Engineer: The target is UPF0102 protein NSCAC_1430, from Candidatus Nitrosacidococcus tergens.

Target sequence: MNKNMNKGIQAEQLACDYLLAYGLSLIQRNYRCPYGEIDLIMEDRDSLIFIEVRYRTHNSFGSALESITTIKQHKIITTAQHYLHKMERIDKPCRFDAIGITPKQGGNSRIIWLVNAFQLN

Starting minibinder: MFEIYVRLGDDGEGIRVTVDNSGEDEIVEAIRDLVSLLLAYAKKYPELKSTILKILEELKEFAIENLSGSSKKLIEFIEEVKEEVESM

Predicted complex (target, then binder):
Amino acid sequence: MNKNMNKGIQAEQLACDYLLAYGLSLIQRNYRCPYGEIDLIMEDRDSLIFIEVRYRTHNSFGSALESITTIKQHKIITTAQHYLHKMERIDKPCRFDAIGITPKQGGNSRIIWLVNAFQLN
Amino acid sequence: MFEIYVRLGDDGEGIRVTVDNSGEDEIVEAIRDLVSLLLAYAKKYPELKSTILKILEELKEFAIENLSGSSKKLIEFIEEVKEEVESM
């Protein structure tokens, strides 16, 4: 249990550092409300980006997209709406991204970044 | 560093795969992961079928031109996924 929590914290930090290197700015981590939680809230120019971080022990991400349920997506969207209302940013452009991290030997990881993952169409 | 970005839609939808300190085996694994994700996208978003088939062909061409004999299984996998997407 503690090892899995430590890997989740390490994965979240690695995702944050990776996205900072691509020029995003961190606004907040682990935003929570009664409806759910968002791992990272970041900004790219004028857009807010709500980010889910997943740590994987397997090398395949094909099942990662299949493992996201409609209920989980609804919770993430509802939590983002709560954030937008609370911070009075309802008209600000936003999107939802996902980061998958697969550990590699030597301290490096394979990072898969699903840009705009919830709203294809 | 090895990095691939594929664009899936007009609203910036895409997949970026990054591997640091990559050898050929790690590139093969990264492309296998990307191909698996593209299959999952095709199953969920049928409107992306033609875009995904184009990307899969480009990944196959990259592997043929740039990877050694260890890429034979990767090329076979890409072709199997192409056939599955075509049959959707």

Analyst: All structures and binding outcomes here are predictions from modeled interfaces, not measurements.

Engineer: Binder Asp33, in helix 1, forms a salt bridge with target Arg110. After Asp33Gly, how well does the mutant bind?

Analyst: Probably far less well. Glycine makes no lasting contact, and binder Glu29 also loses its bridge to Arg110. Removing the charge likely hurts, and glycine may loosen the helix.

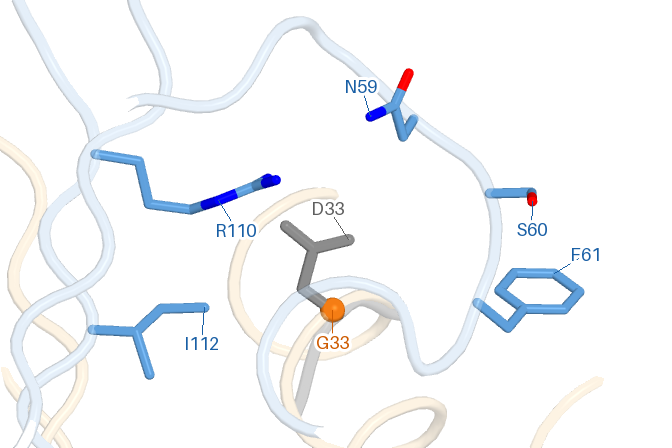
Asp33Gly near target Phe61, Arg110 and Ile112, with the old side chain gray, the new orange and target residues blue. The close-ups each come from a single predicted structure, whose polar contacts are dashed; the text follows the consensus of the predictions, so the two can differ.

Engineer: Can Asp33Tyr, at that same bridge, be regarded as beneficial?

Analyst: No, it is predicted to be strongly detrimental. Tyrosine rests against target Arg110, but bulk apparently cannot replace a negative charge.

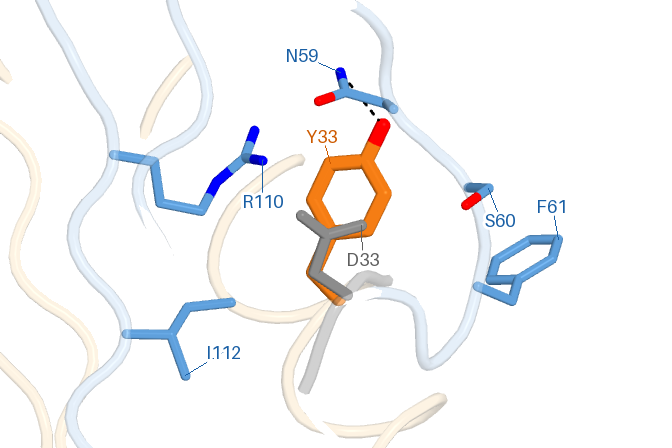
Asp33Tyr near target Phe61, Arg110 and Ile112.

Engineer: Binder loop residue Glu13 touches target Asn116, while Glu47 in helix 2 has no steady partner. How does Glu13Asp+Glu47Asn change binding?

Analyst: It leaves predicted binding about as is. Asp13 hydrogen-bonds to Asn116, perhaps offsetting losses: binder Asp11's hydrogen bond to that residue, and Glu29's bridges to target Lys104 and Arg110. The parent stays.

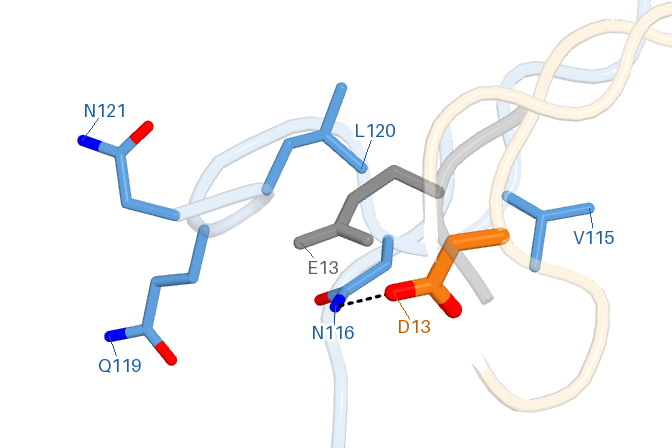
Glu13Asp near target Val115, Asn116 and Gln119.

Engineer: How well does the binder do with Glu47Trp alone at that unengaged position?

Analyst: Probably about as well as before. Tryptophan reaches target Leu120 and Asn121, but this tail of the chain may be too mobile to reward contact.

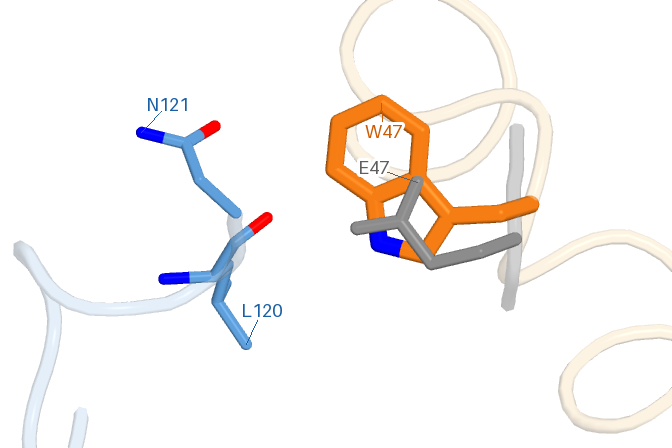
Glu47Trp beside target Leu120 and Asn121.

Engineer: Binder Val17, in strand 2, lies against target Arg110 and Ile112; Ala30 in helix 1 grazes Arg110. Is Val17Ile+Ala30Met beneficial?

Analyst: No, the prediction is much worse. Neither new residue holds a target contact, and binder Glu26 takes over Glu29's salt bridges. The larger side chains may crowd the site, though neither can be blamed alone.

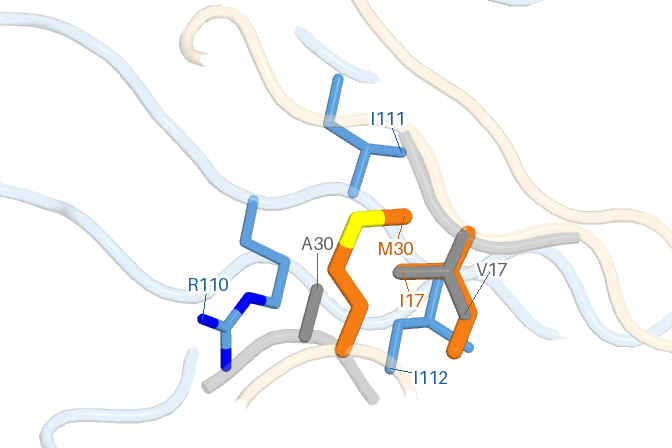
Val17Ile+Ala30Met near target Arg110, Ile111 and Ile112.

Engineer: Binder Arg16 lies against target Tyr22 and Trp113, pairing backbones with the latter. Glu29 bridges to target Lys104 and Arg110. What does Arg16Asn+Glu29Trp do?

Analyst: It erodes predicted binding. Asn16 keeps its Trp113 contacts and hydrogen-bonds to target Tyr18 and Tyr22, while Trp29 forms no bridges. Arginine's long side chain may cover the rings better, but Glu29's bridges also vanished earlier without a net cost, so the cause is uncertain.

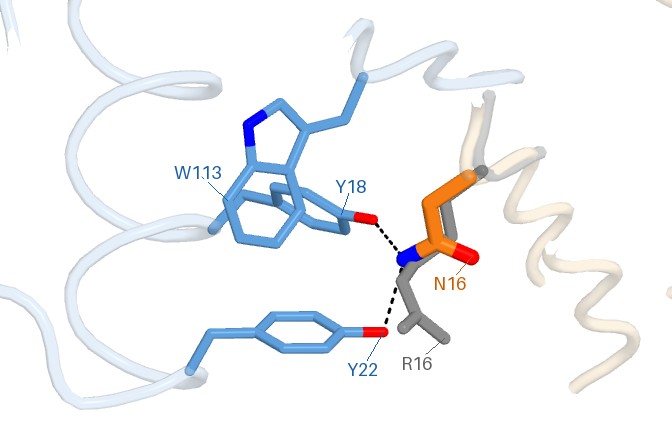
Arg16Asn near target Tyr18, Tyr22 and Trp113.

Engineer: Binder Thr18 hydrogen-bonds to target Tyr18 and pairs backbones with Ile111. How well does Thr18Met bind?

Analyst: Probably less well. Methionine touches both and keeps the pairing, but loses the hydrogen bond to Tyr18. Threonine likely fits better because it offers a hydroxyl and favors strands.

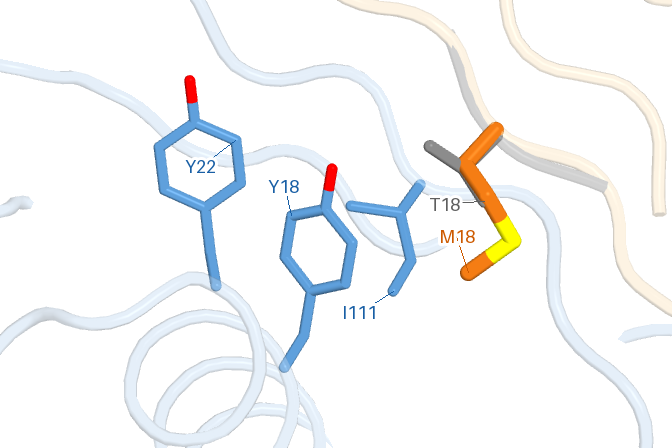
Thr18Met near target Tyr18, Tyr22 and Ile111.

Engineer: Binder Tyr41, in helix 1, leans on target Leu65. Is Tyr41Val helpful?

Analyst: No, it is predicted to be detrimental. Valine still reaches Leu65, but binder Ala40 no longer does. The broad ring probably covers this hydrophobic spot better.

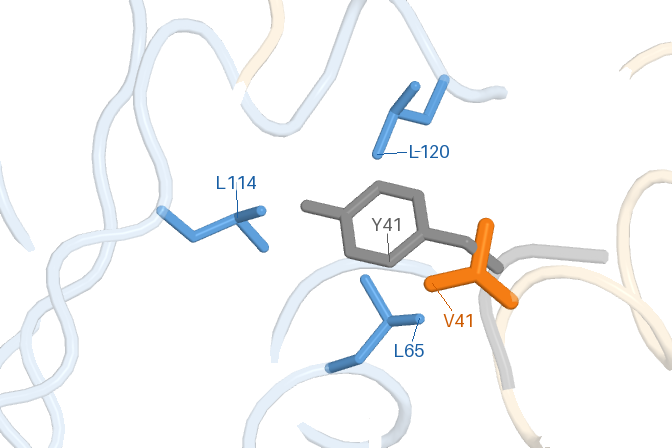
Tyr41Val near target Leu65, Leu114 and Leu120.

Engineer: Back to binder Val17, against target Arg110 and Ile112. How does Val17Ala change binding?

Analyst: It weakens predicted binding. Alanine only brushes target Ile111 and Ile112. Together with the isoleucine mutant, this suggests a space sized for valine.

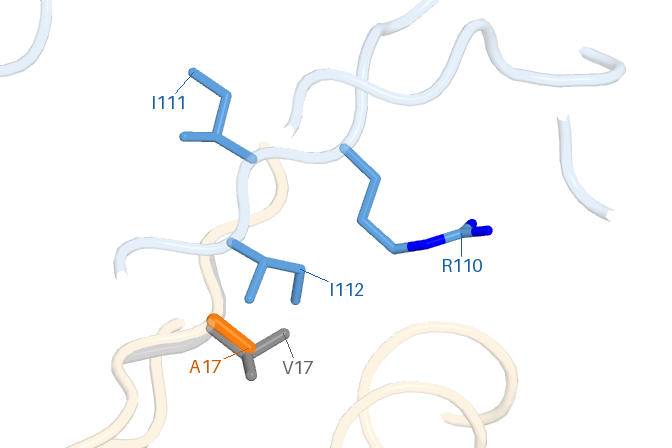
Val17Ala near target Arg110, Ile111 and Ile112.

Engineer: Binder Gly14, in strand 2, pairs backbones with target Val115, and loop residue Tyr45 grazes target Ala117. How well does Gly14Ala+Tyr45Asp bind?

Analyst: Probably better, so this becomes the parent. Ala14 keeps the pairing and adds contact with Val115, Asp45 has no steady partner, and binder Asp33 gains a second bridge, to target Arg56. The methyl may fill a gap and steady the strand, though the swaps share the credit.

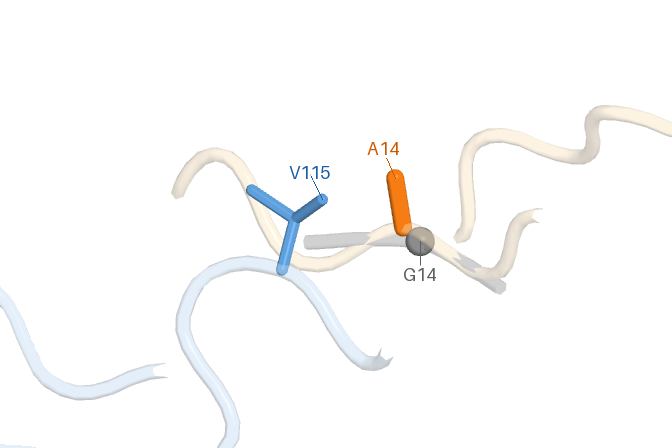
Gly14Ala beside target Val115.

Engineer: Binder loop residue Asp11 has a backbone hydrogen bond with target Asn116. Leu37, in helix 1, now touches target Ser63 and Ile112. Is Asp11Arg+Leu37Ile beneficial?

Analyst: Yes, it is predicted to be, and both swaps carry forward. Arg11 keeps the hydrogen bond, while Ile37 meets target Ile112 and Leu114. Its branching may suit that hydrophobic pair, but the charge reversal at 11 could also contribute.

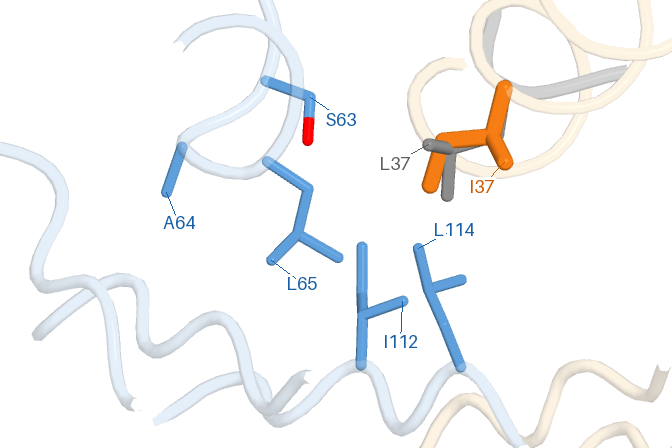
Leu37Ile near target Ser63, Ile112 and Leu114.

Engineer: Binder Asp20, in a loop, skims target Asn108 and Ser109. What does Asp20Ser do?

Analyst: It leaves predicted binding essentially unchanged, and the parent stands. Serine skims the same pair, so charge seems unimportant at this edge.

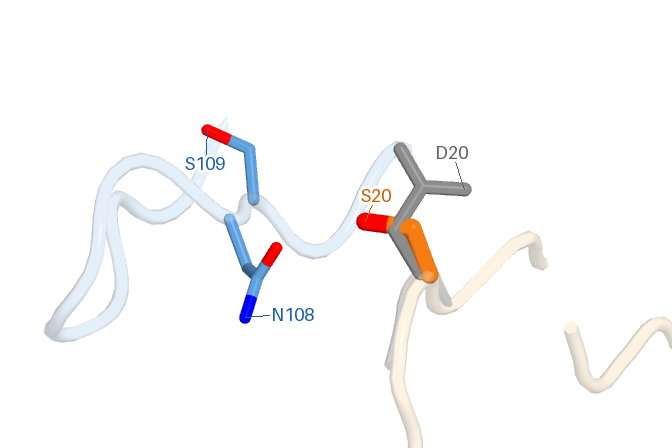
Asp20Ser beside target Asn108 and Ser109.

Engineer: Binder Ala30 grazes target Arg110, and Ile37 meets target Ile112 and Leu114. How well does Ala30Met+Ile37Val bind?

Analyst: Probably about as well as the parent, which stays. Met30 remains marginal, while Val37 keeps both partners and adds target Ser63. Methionine seems tolerable here, which casts suspicion on Val17Ile in the earlier pair, though the background differs.

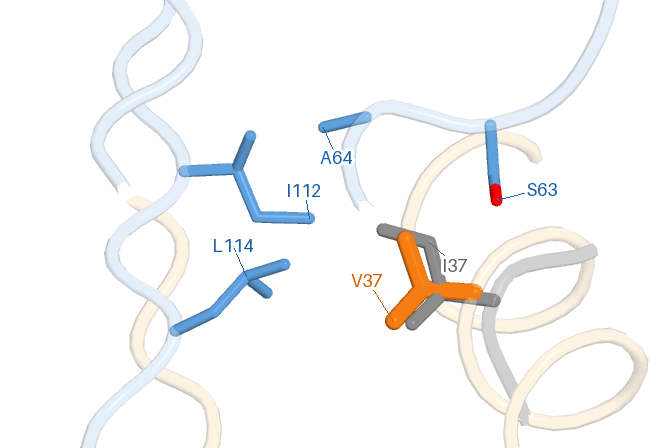
Ile37Val near target Ser63, Ile112 and Leu114.

Engineer: Does Ile37Thr, against that same hydrophobic pair, help?

Analyst: Yes, predicted binding improves, making this the parent. Threonine keeps only Ile112, while binder Ile15 gains contact with that residue, Asp33 with target Arg110, and Ala40 with target Glu66. A compact, partly polar residue may seat the helix better, but the contacts don't explain its advantage over the similarly sized valine.

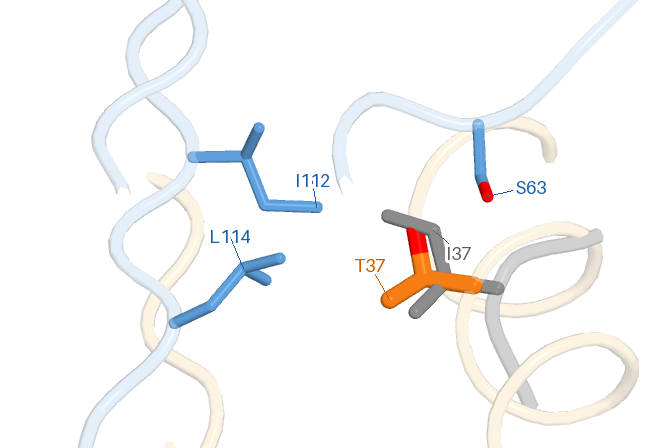
Ile37Thr near target Ser63, Ile112 and Leu114.

Engineer: Binder Arg16 rests on target Tyr22 and Trp113; Leu34 in helix 1 has no steady target contact. How does Arg16Lys+Leu34Gln change binding?

Analyst: It sharply erodes predicted binding, and the complex cannot be modeled reliably. Lysine lacks arginine's flat group for lying against rings, and glutamine may disturb the binder's core. Either could be responsible.

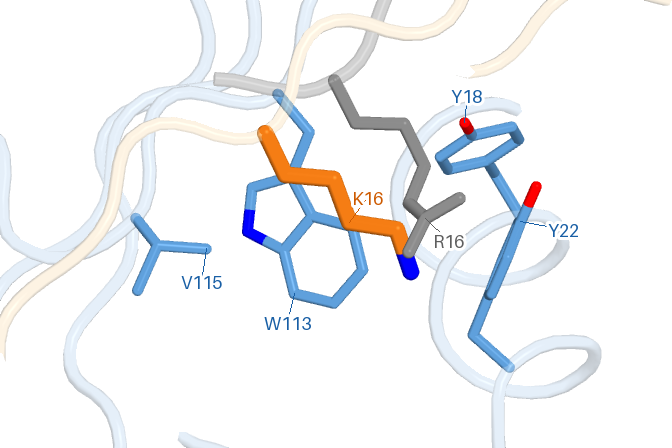
Arg16Lys near target Tyr18, Tyr22 and Trp113.

Engineer: Binder Ile15, in strand 2, contacts target Ile112 and Leu114, while Leu34 has no target partner. How well does Ile15Val+Leu34His bind?

Analyst: Probably far less well, again with no trustworthy arrangement to inspect. Both mutants that make Leu34 polar fare badly, hinting that it supports the fold, although shortening Ile15 could also cost contact.

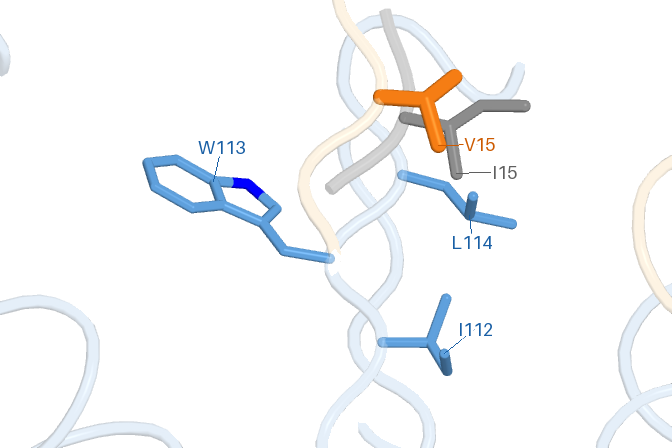
Ile15Val near target Ile112, Trp113 and Leu114.

Engineer: Which design is best overall?

Analyst: The one carrying Asp11Arg+Gly14Ala+Leu37Thr+Tyr45Asp. It has a confidently modeled interface and is predicted to bind far better than the start.

Final sequence: MFEIYVRLGDRGEAIRVTVDNSGEDEIVEAIRDLVSTLLAYAKKDPELKSTILKILEELKEFAIENLSGSSKKLIEFIEEVKEEVESM

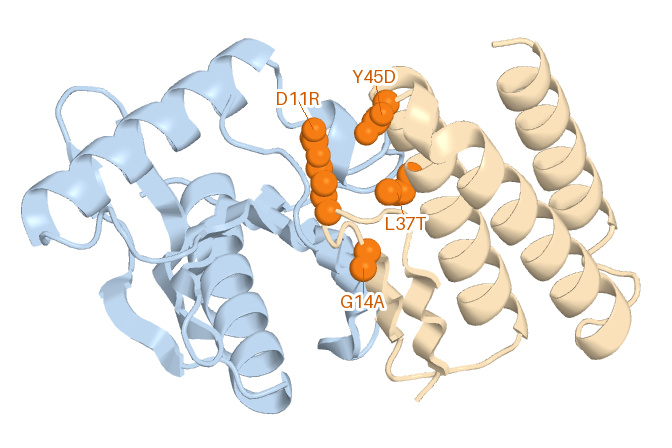
The final complex, with the target pale blue, the binder pale orange and side chains that differ from the start as orange spheres.

Engineer: What does this target want from a binder?

Analyst: The predictions favor a strand whose backbone pairs with target Ile111, Trp113 and Val115. Along it, the binder does best with small Ala14, hydrophobic Ile15, long Arg16 against the target's aromatic rings, snug Val17, and Thr18 offering a hydroxyl to target Tyr18. The evidence at 14, 15 and 16 comes only from paired swaps.

On the binder's helix, they favor negative Asp33 facing target Arg56 and Arg110, compact Thr37 against target Ile112, and aromatic Tyr41 over target Leu65. They argue against neutralizing binder position 33, resizing 17, shrinking 41, losing the hydroxyl at 18 and, more tentatively, making 34 polar. Swaps at peripheral positions 20 and 47 offer little predicted gain.